# Design review: a nanobody against an Acidisoma peroxiredoxin

The target is the thioredoxin-dependent peroxiredoxin from Acidisoma.

Target sequence: MKSLNAQLVAFKTSVFERADKETACALRGLETEYRAEAAMAKPLTIGERAPDFTLDGADGKRHQLANYAAQGPVFVLFFKGGWCPYSTLTLRAWEDIAPEVRRAGGSILAISPQKVSRAALVQENNGVSFPILSDSCNKVGDAFGVVSNVKQLTREILTKLGCDLTDENCSGDMRLPRAAEFLIGSDGVIRFAHVSPVHFERTEPRDGLAALRTLNAETMAPA

Starting nanobody, numbered sequentially along its chain: QWQLVESGGGLVQAGGSLRLSCTASGFFDDFNDMGWYRQTAGNEREWVAFIFWDYGTKYADSVKGRFTISRDNAKNTVYLQMNSLKPEDTAVYYCATKLWGGLSVESWGQGTPVTVSS

The two are predicted to dock like this:
């Protein structure tokens, strides 16, 4: 089975091979904006304390980071929404290793600005076993430093792609999180952090799992 | 290379129902948007209904409440349930795909005729 990043590149390649010139130009404009925003971003990094949060999940329950961290290390994944094929491929790849993460004593929380009703569809449509949480006003994403403004031209293009931010997010919030993956130790400290520099790149879930296993070994080590 | 295969057209009395199907082959279907257009003689093709790869739907005003579009991504198939049919719905119905991120139809089916008798 292909790695997540191989699948993301394959999807991007397929789109550009079949896109007309105007569409390809518009999509490259989105990529340029994403790279510029990534270069200016100031996300939380390794060694910083993760802000606590409580969010409503697609399962109809409230989920608090501190409660998960008390039971073991926690992956916190930020994604744009289920309308984004790159986000969907990412969720599926993390689901593929979710049993191994649980066996290693960890948990996974995935966060997007989509409303709870939309998050529920994402969870159902992709068979995701871990909680998908609604950060509909981007407050948690802001606290992690992963949220960027979306320029008017980009919003217009996203609408043509089937994403209307006025309908997806809380009223008046025209921002999206950058794809990001954090591993938070039981002490609430960030042990791994990756904020995607481009929309078609992510932490490989197995690299995340390896980081979790390293953290577990360090925590249990007598030295 | 891929193709669209339509089925389900035919003759029906006004007030009746038909279910159109369109199966796509030879393409990456999880992220393609699909839909239906229709054409009467001497006129341009008219958009009818569209379903995004993530199951979001849009309908032309003339068919809202009467037609329902759905999809089964595992079978690469889109369906159009047409209820309360009117003589004005008589047309050749075409299945269409758009590449995700594309602004225009990427591919068309051959068309399936629908006739609604008064």
């Amino acid at each position: 089975m292909k790695s997540l990043n191989a699948q993301l590149v394959a999807f991007k390649t397929s789109v550009f091979e079949r896109a007309d010139k105007e569409t390809a130009c518009a999509l490259r404009g989105l990529e340029t904006e994403y790279r510029a925003e990534a270069a200016m971003a100031k996300p939380l990094t390794i060694g910083e304390r993760a802000p606590d949060f409580t969010l409503d999940g697609a399962d109809g329950k409230r989920h608090q980071l501190a409660n998960y961290a008390a039971q073991g290390p926690v992956f916190v994944l930020f994604f744009k929404g289920g309308w984004c094929p790159y986000s969907t491929l990412t969720l599926r790849a993390w689901e593929d290793i979710a049993p191994e993460v649980r066996r290693a004593g960890g948990s996974i929380l995935a966060i997007s600005p989509q409303k709870v009703s939309r998050a529920a569809l994402v969870q159902e449509n992709n068979g995701v076993s871990f909680p998908i949480l609604s950060d509909s006003c981007n407050k948690v994403g802001d606290a992690f430093g992963v949220v960027s403004n979306v320029k008017q031209l980009t919003r217009e293009i996203l609408t043509k792609l089937g994403c209307d931010l006025t309908d997806e997010n809380c009223s008046g919030d025209m921002r999206l999180p950058r794809a990001a993956e954090f591993l938070i130790g039981s002490d609430g400290v960030i042990r791994f952090a990756h904020v995607s520099p481009v929309h078609f790149e992510r932490t490989e879930p197995r690299d995340g799992l390896a980081a979790l296993r390293t953290l577990n070994a360090e925590t249990m080590a007598p030295a | 290379q891929w193709q669209l295969v339509e089925s389900g057209g035919g003759l029906v009395q006004a007030g009746g129902s038909l279910r159109l199907s369109c199966t796509a082959s030879g393409f990456f279907d999880d992220f393609n948007d699909m839909g239906w257009y229709r054409q009467t003689a001497g006129n341009e093709r008219e958009w009818v209904a569209f379903i995004f790869w993530d199951y979001g739907t849009k309908y032309a005003d003339s068919v809202k409440g009467r037609f329902t579009i759905s999809r089964d991504n595992a079978k690469n198939t889109v369906y159009l349930q047409m209820n309360s049919l009117k003589p004005e719905d008589t047309a050749v119905y075409y299945c269409a795909t758009k590449l995700w991120g594309g602004l225009s139809v990427e591919s068309w089916g051959q068309g399936t005729p629908v006739t609604v008798s008064s």

All structures and effects on binding described here are computed, and none has been tested by experiment.

## CDR2 beside target Trp83

Serine in place of the binder's Asp54 is predicted to be helpful, and this variant becomes the baseline. The aspartate rests against target Trp83, whereas the serine only grazes target Gly82, Trp83 and Asn125. Elsewhere, binder Leu99 loses contact with target Val15, and binder Glu106 loses its salt bridge to target Arg18. The contacts do not explain the gain, though a neutral side chain may be easier to shield from water here than a carboxylate.

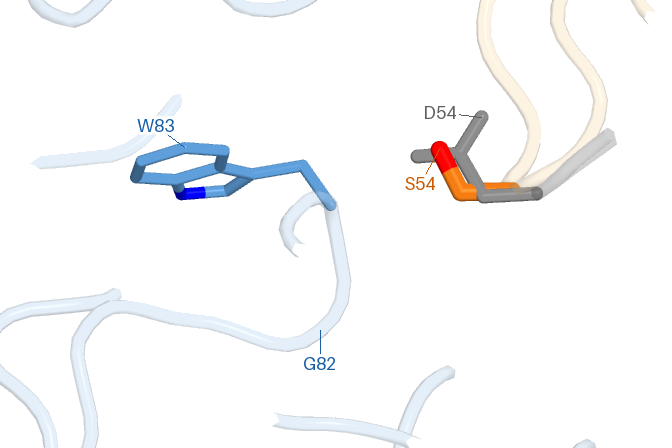
Serine in place of Asp54 near target Gly82 and Trp83, with the old side chain in gray, the new one in orange and target residues in blue. In every panel, a dashed line is a polar contact in that particular model; the text counts only contacts that most of the models share.

## CDR1 and CDR3 on the Phe11 and Pro85 patch of the target

Valine in place of the binder's Phe31 is strongly disfavored by the calculation and is not kept. The phenylalanine lies on a largely nonpolar patch formed by target Phe11, Pro85, Thr88 and Leu89. With valine, the nanobody cannot be placed reliably, so there are no new contacts to compare. A short side chain that branches next to the backbone probably fills this patch poorly.

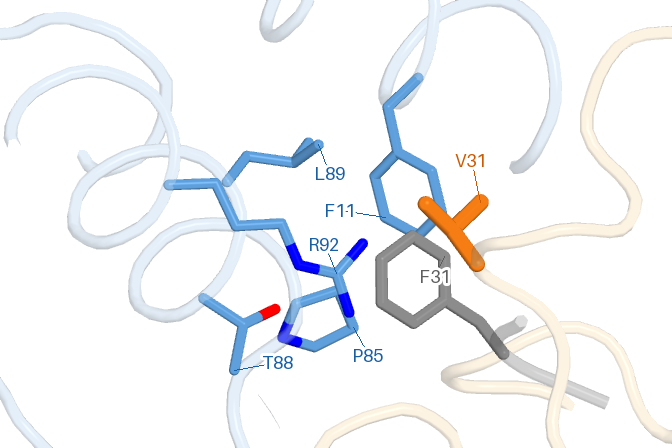
Valine in place of Phe31, with target Phe11, Pro85, Thr88, Leu89 and Arg92.

Leucine in place of the binder's Asp30, together with arginine in place of Trp100, is predicted to be very harmful. In the baseline, Asp30 forms a salt bridge with target Arg92, and Trp100 nestles among target Phe11, Val15, Pro85, Tyr86 and Leu161. The variant yields no trustworthy model of the complex and is dropped. Removing a charge pair and putting a charge among hydrophobic residues could each be costly, but their effects cannot be separated.

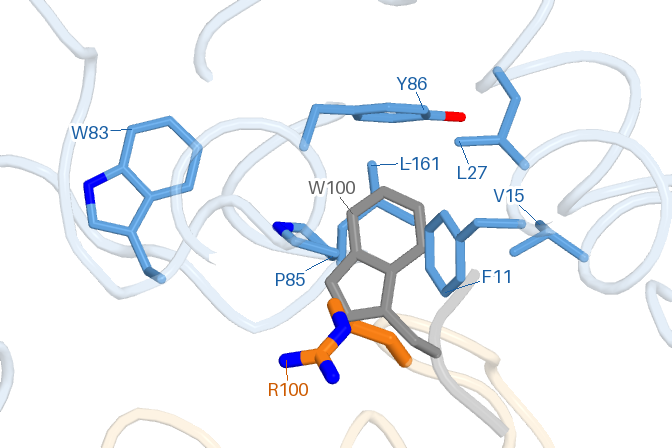
Arginine in place of Trp100, with target Phe11, Val15, Leu27, Trp83, Pro85, Tyr86 and Leu161.

## CDR3 around target Arg18 and Thr23

Phenylalanine in place of the binder's Leu103 is predicted to be harmless but no improvement, so the baseline stands. The leucine touches target Thr23 and Lys160, and the ring keeps these contacts while also reaching target Leu161. The added hydrophobic contact apparently earns nothing.

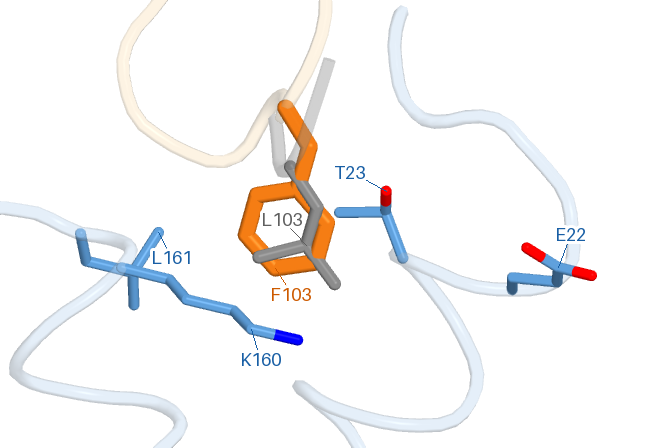
Phenylalanine in place of Leu103, with target Glu22, Thr23, Lys160 and Leu161.

The calculation is indifferent to lysine in place of the binder's Leu99, and leucine stays. Either side chain lies against target Arg18. Lysine's hydrocarbon stem may stand in for leucine while its charged tip stays clear of the arginine's charge.

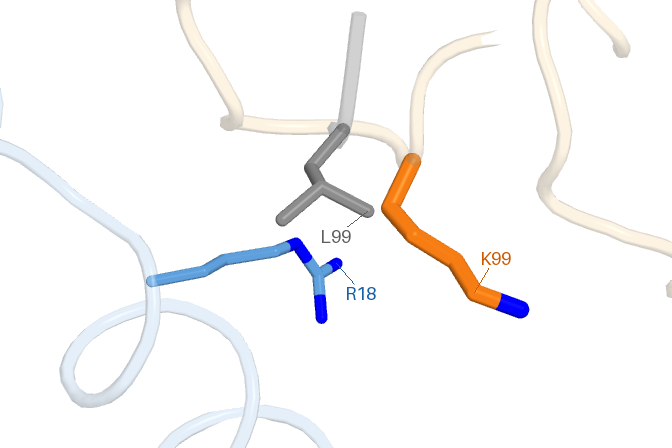
Lysine in place of Leu99, with target Arg18.

Glycine in place of the binder's Leu103 is favored by the calculation and is carried forward. The contacts with target Thr23 and Lys160 give way to a faint one with target Asp20. Elsewhere, binder Leu99 returns to target Val15, binder Glu106 regains its salt bridge to target Arg18, and binder Ser54 gains a hydrogen bond to the backbone of target Gly162. Removing the leucine may let the loops settle more comfortably, so that the benefit arises at other positions.

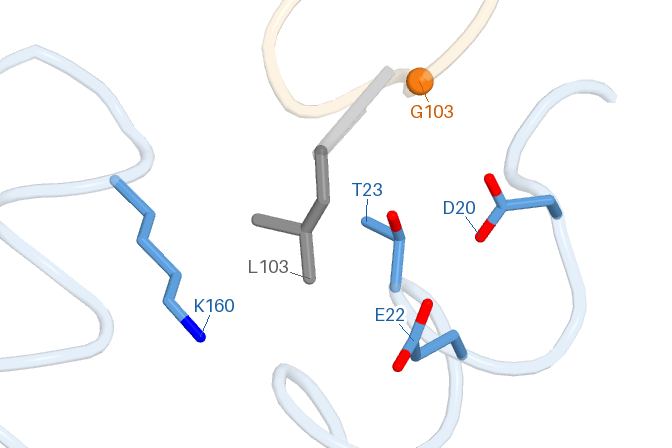
Glycine in place of Leu103, with target Asp20, Glu22, Thr23 and Lys160.

## CDR2 and the other loops around target Thr88, Asn125 and Asp164

Phenylalanine in place of the binder's Trp53, combined with arginine in place of Gly56, is predicted to be helpful, and both enter the baseline. The smaller ring keeps the tryptophan's contacts with target Trp83, Pro85 and Thr88. Gly56 hardly reaches target Gly162, whereas the arginine lies against it and forms salt bridges with target Asp164 and Asp167. Pairing with this acidic stretch is a plausible source of the gain, although neither change is tested alone.

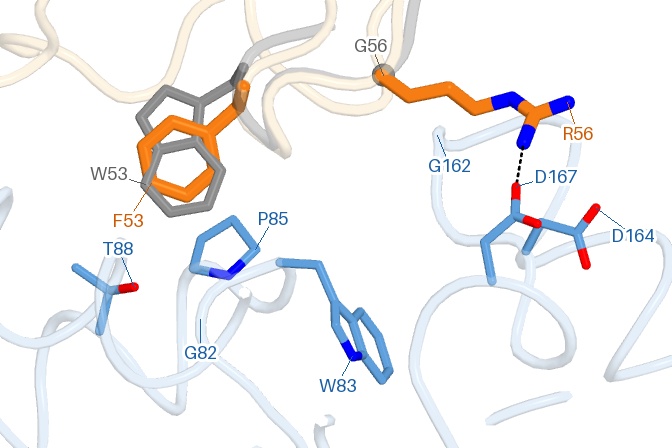
Phenylalanine in place of Trp53 and arginine in place of Gly56, with target Gly82, Trp83, Pro85, Thr88, Gly162, Asp164 and Asp167.

A variant with tyrosine in place of the binder's Phe53 and glycine in place of Arg56 is disfavored, leaving the baseline unchanged. The tyrosine still meets target Trp83 and Pro85, and its contact with target Thr88 becomes a hydrogen bond. Glycine gives up the salt bridges and only skims target Gly162. The result fits a useful role for Arg56, but the added hydroxyl may carry its own cost.

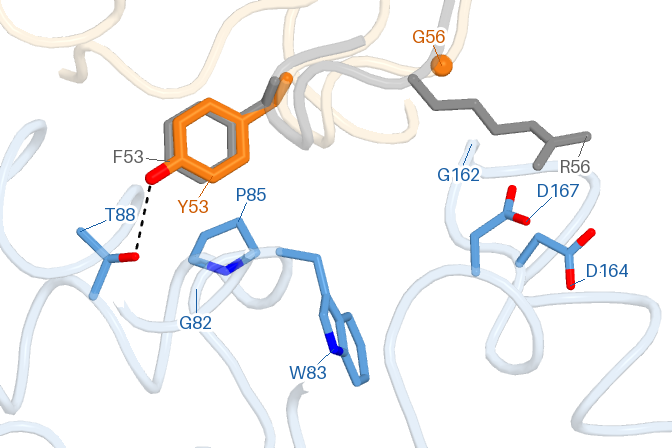
Tyrosine in place of Phe53 and glycine in place of Arg56, with target Gly82, Trp83, Pro85, Thr88, Gly162, Asp164 and Asp167.

Valine in place of the binder's Phe31, now with histidine in place of Phe53, is predicted to be very harmful, and neither is kept. The valine touches target Phe11, Pro85, Thr88 and Leu89, just as phenylalanine does. The histidine stays against target Pro85 and Thr88 and hydrogen-bonds to the latter, but loses target Trp83. Binder Trp100 also parts from target Val15. Valine alone is strongly disfavored in an earlier baseline, so it probably contributes here: touching the same residues need not mean filling the space equally well.

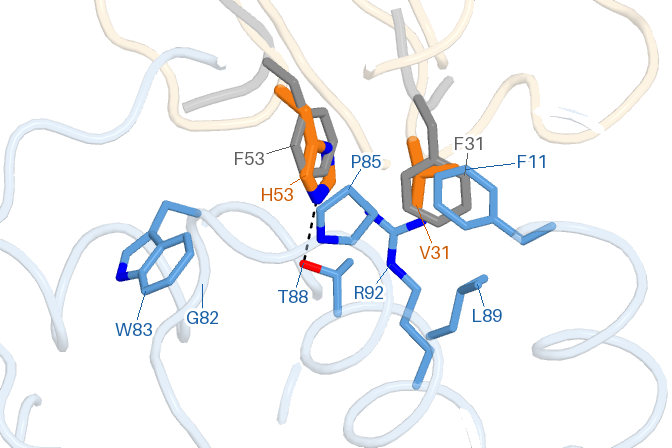
Valine in place of Phe31 and histidine in place of Phe53, with target Phe11, Gly82, Trp83, Pro85, Thr88, Leu89 and Arg92.

The calculation favors glycine in place of the binder's Tyr55 together with isoleucine in place of Val105, and this variant becomes the baseline. The tyrosine leans on target Asn125 and hydrogen-bonds to it, while the glycine makes no lasting contact. Position 105, in CDR3, has no consistent target partner before or after. The contacts therefore leave the gain unexplained. Either change might improve the shape or internal packing of a loop.

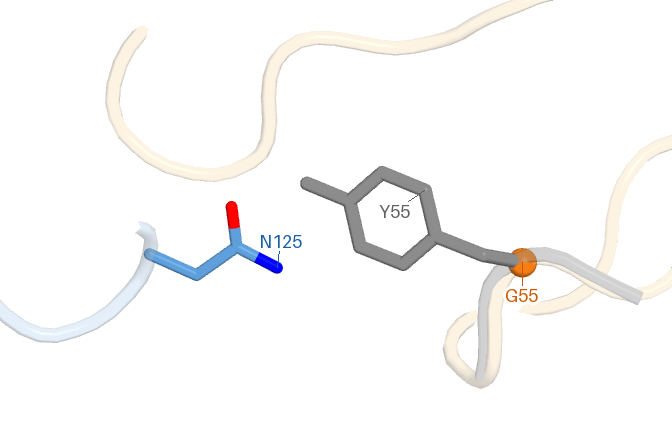
Glycine in place of Tyr55, with target Asn125.

## CDR3 near target Val15 and Asp20

Arginine in place of the binder's Gly101 is strongly disfavored and is discarded. The glycine sits just within reach of target Val15, Ala19, Thr23 and Leu161, and with arginine no dependable binding arrangement emerges. There may be too little room for a long, charged side chain in these mostly nonpolar surroundings, or the loop may need glycine's backbone freedom.

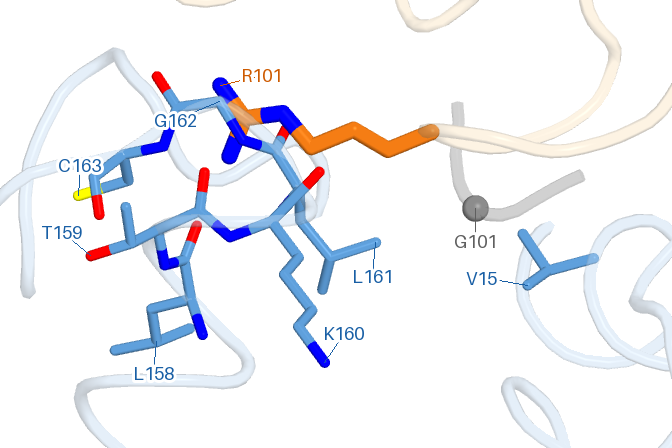
Arginine in place of Gly101, overlaid on the baseline's pose, with target Val15 and Leu158 through Cys163.

Histidine in place of the binder's Gly103 is predicted to be neither helpful nor harmful, so glycine remains. Both residues form a hydrogen bond from backbone to backbone with target Arg18. The histidine also rests on target Asp20 and hydrogen-bonds to it, without net benefit. Since this position accepts a sizeable polar ring, glycine's earlier advantage over leucine is unlikely to be a matter of size alone.

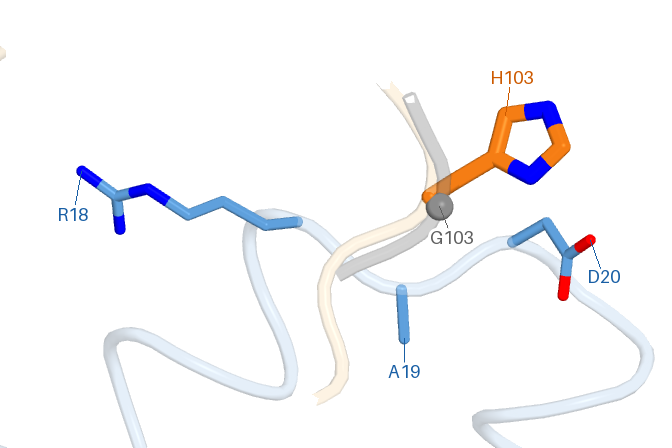
Histidine in place of Gly103, with target Arg18, Ala19 and Asp20.

## CDR2 at target Leu161 and CDR1 along the Phe11 helix

Serine in place of the binder's Phe52 is predicted to be very harmful, and the baseline keeps its phenylalanine. The ring covers target Leu161 and Gly162, whereas serine holds no contact with the target. Binder Phe28 also loses target Phe11 and Ser14, and binder Ser54 loses target Trp83. A new salt bridge from binder Arg56 to target Glu168 does not compensate. These scattered losses suggest that Phe52 helps position the binder as well as supplying hydrophobic contact.

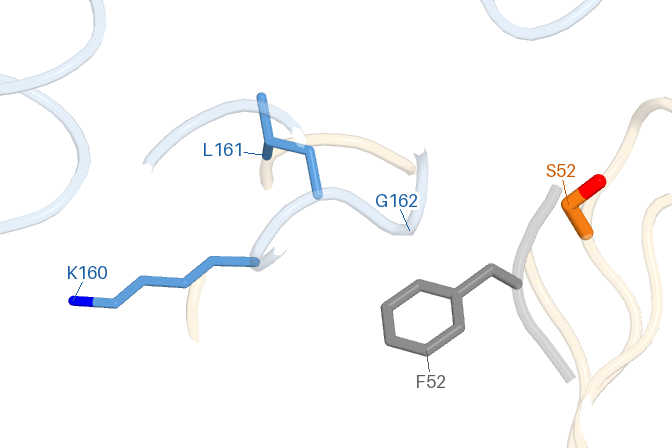
Serine in place of Phe52, with target Lys160, Leu161 and Gly162.

Valine in place of the binder's Phe28, paired with methionine in place of Phe52, is disfavored by the calculation and is not adopted. Phe28 lies along target Ala10, Phe11 and Ser14, contacts that valine does not sustain, and the methionine merely brushes target Gly162.

The nanobody also shifts. Its Phe53 leaves target Thr88, and its Ser54 trades target Trp83 and the hydrogen bond to Gly162 for a backbone hydrogen bond with target Asn125. Binder Arg56 comes up against target Arg118, bringing like charges together. The shift fits a positioning role for Phe52, though either change could contribute.

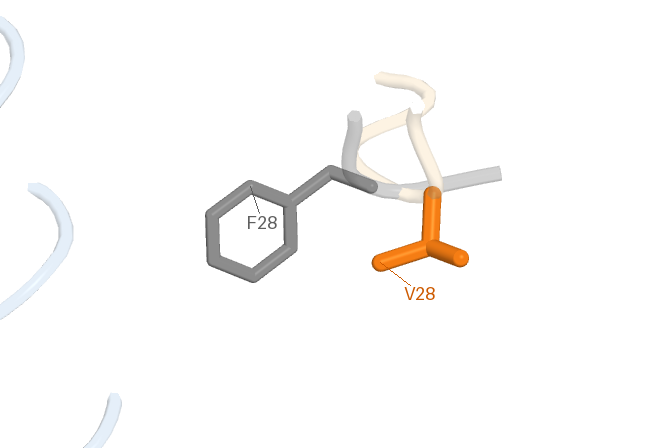
Valine in place of Phe28, with the baseline binder overlaid on the variant's pose and no target residue near enough to draw.

Threonine in place of the binder's Phe28, with leucine in place of Phe31, is predicted to be harmless but brings no gain, so the baseline is retained. The threonine lets go of target Ala10, Phe11 and Ser14. The leucine keeps target Phe11, Pro85 and Leu89 but loses Thr88 and Arg92. Unless the changes offset each other, this suggests that the ring at 28 is dispensable and that leucine, reaching farther than valine, fills position 31 adequately.

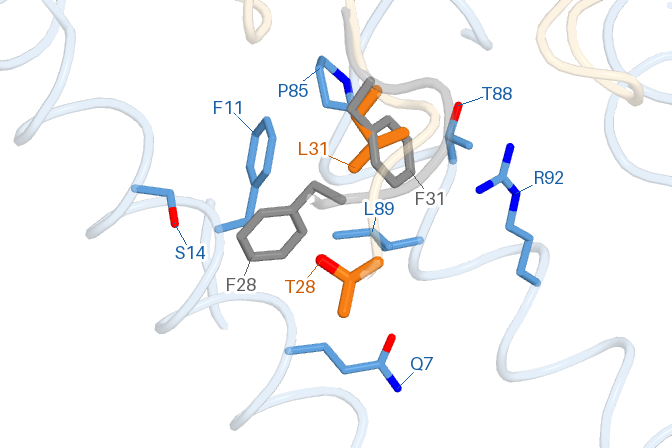
Leucine in place of Phe31 and threonine in place of Phe28, with target Gln7, Phe11, Ser14, Pro85, Thr88, Leu89 and Arg92.

## The whole interface

The best design carries phenylalanine in place of Trp53, serine in place of Asp54, glycine in place of Tyr55, arginine in place of Gly56, glycine in place of Leu103 and isoleucine in place of Val105. The calculation strongly favors it over the starting nanobody and models its interface with confidence.

Final sequence: QWQLVESGGGLVQAGGSLRLSCTASGFFDDFNDMGWYRQTAGNEREWVAFIFFSGRTKYADSVKGRFTISRDNAKNTVYLQMNSLKPEDTAVYYCATKLWGGGSIESWGQGTPVTVSS

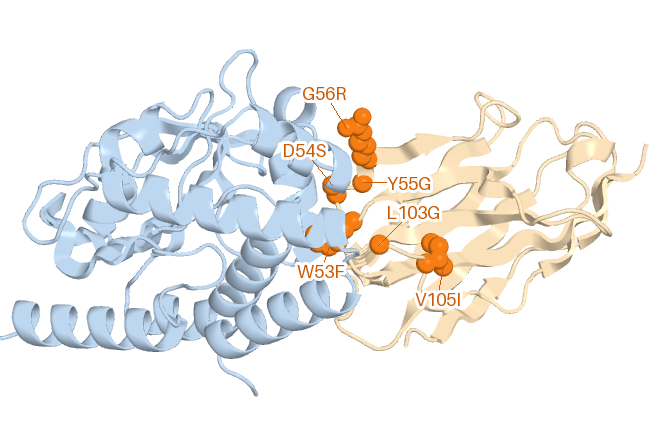
The final complex, with the target in pale blue, the binder in pale orange and side chains that differ from the start as orange spheres.

The predictions favor substantial hydrophobic side chains over the target's Phe11, Pro85 and Leu161, supplied by binder Phe31, Phe52 and Trp100. Single changes support the importance of positions 31 and 52, while the case for Trp100 rests on its contacts and a paired change. Leucine appears acceptable at 31. In CDR2, the favored combination is phenylalanine at 53 against target Trp83 and Pro85, small neutral residues at 54 and 55, and arginine at 56 facing target Asp164.

Around this core, the favored model pairs binder Asp30 with target Arg92 and binder Glu106 with target Arg18. In CDR3, position 101 is best left as glycine, 99 accepts leucine or lysine, and 103 suits glycine or histidine, with its backbone bonded to target Arg18.

The predictions argue against valine at binder position 31, serine at 52, arginine at 101, and leucine at 30 combined with arginine at 100. They also give no reason to enlarge the side chain at 103 merely to add contacts.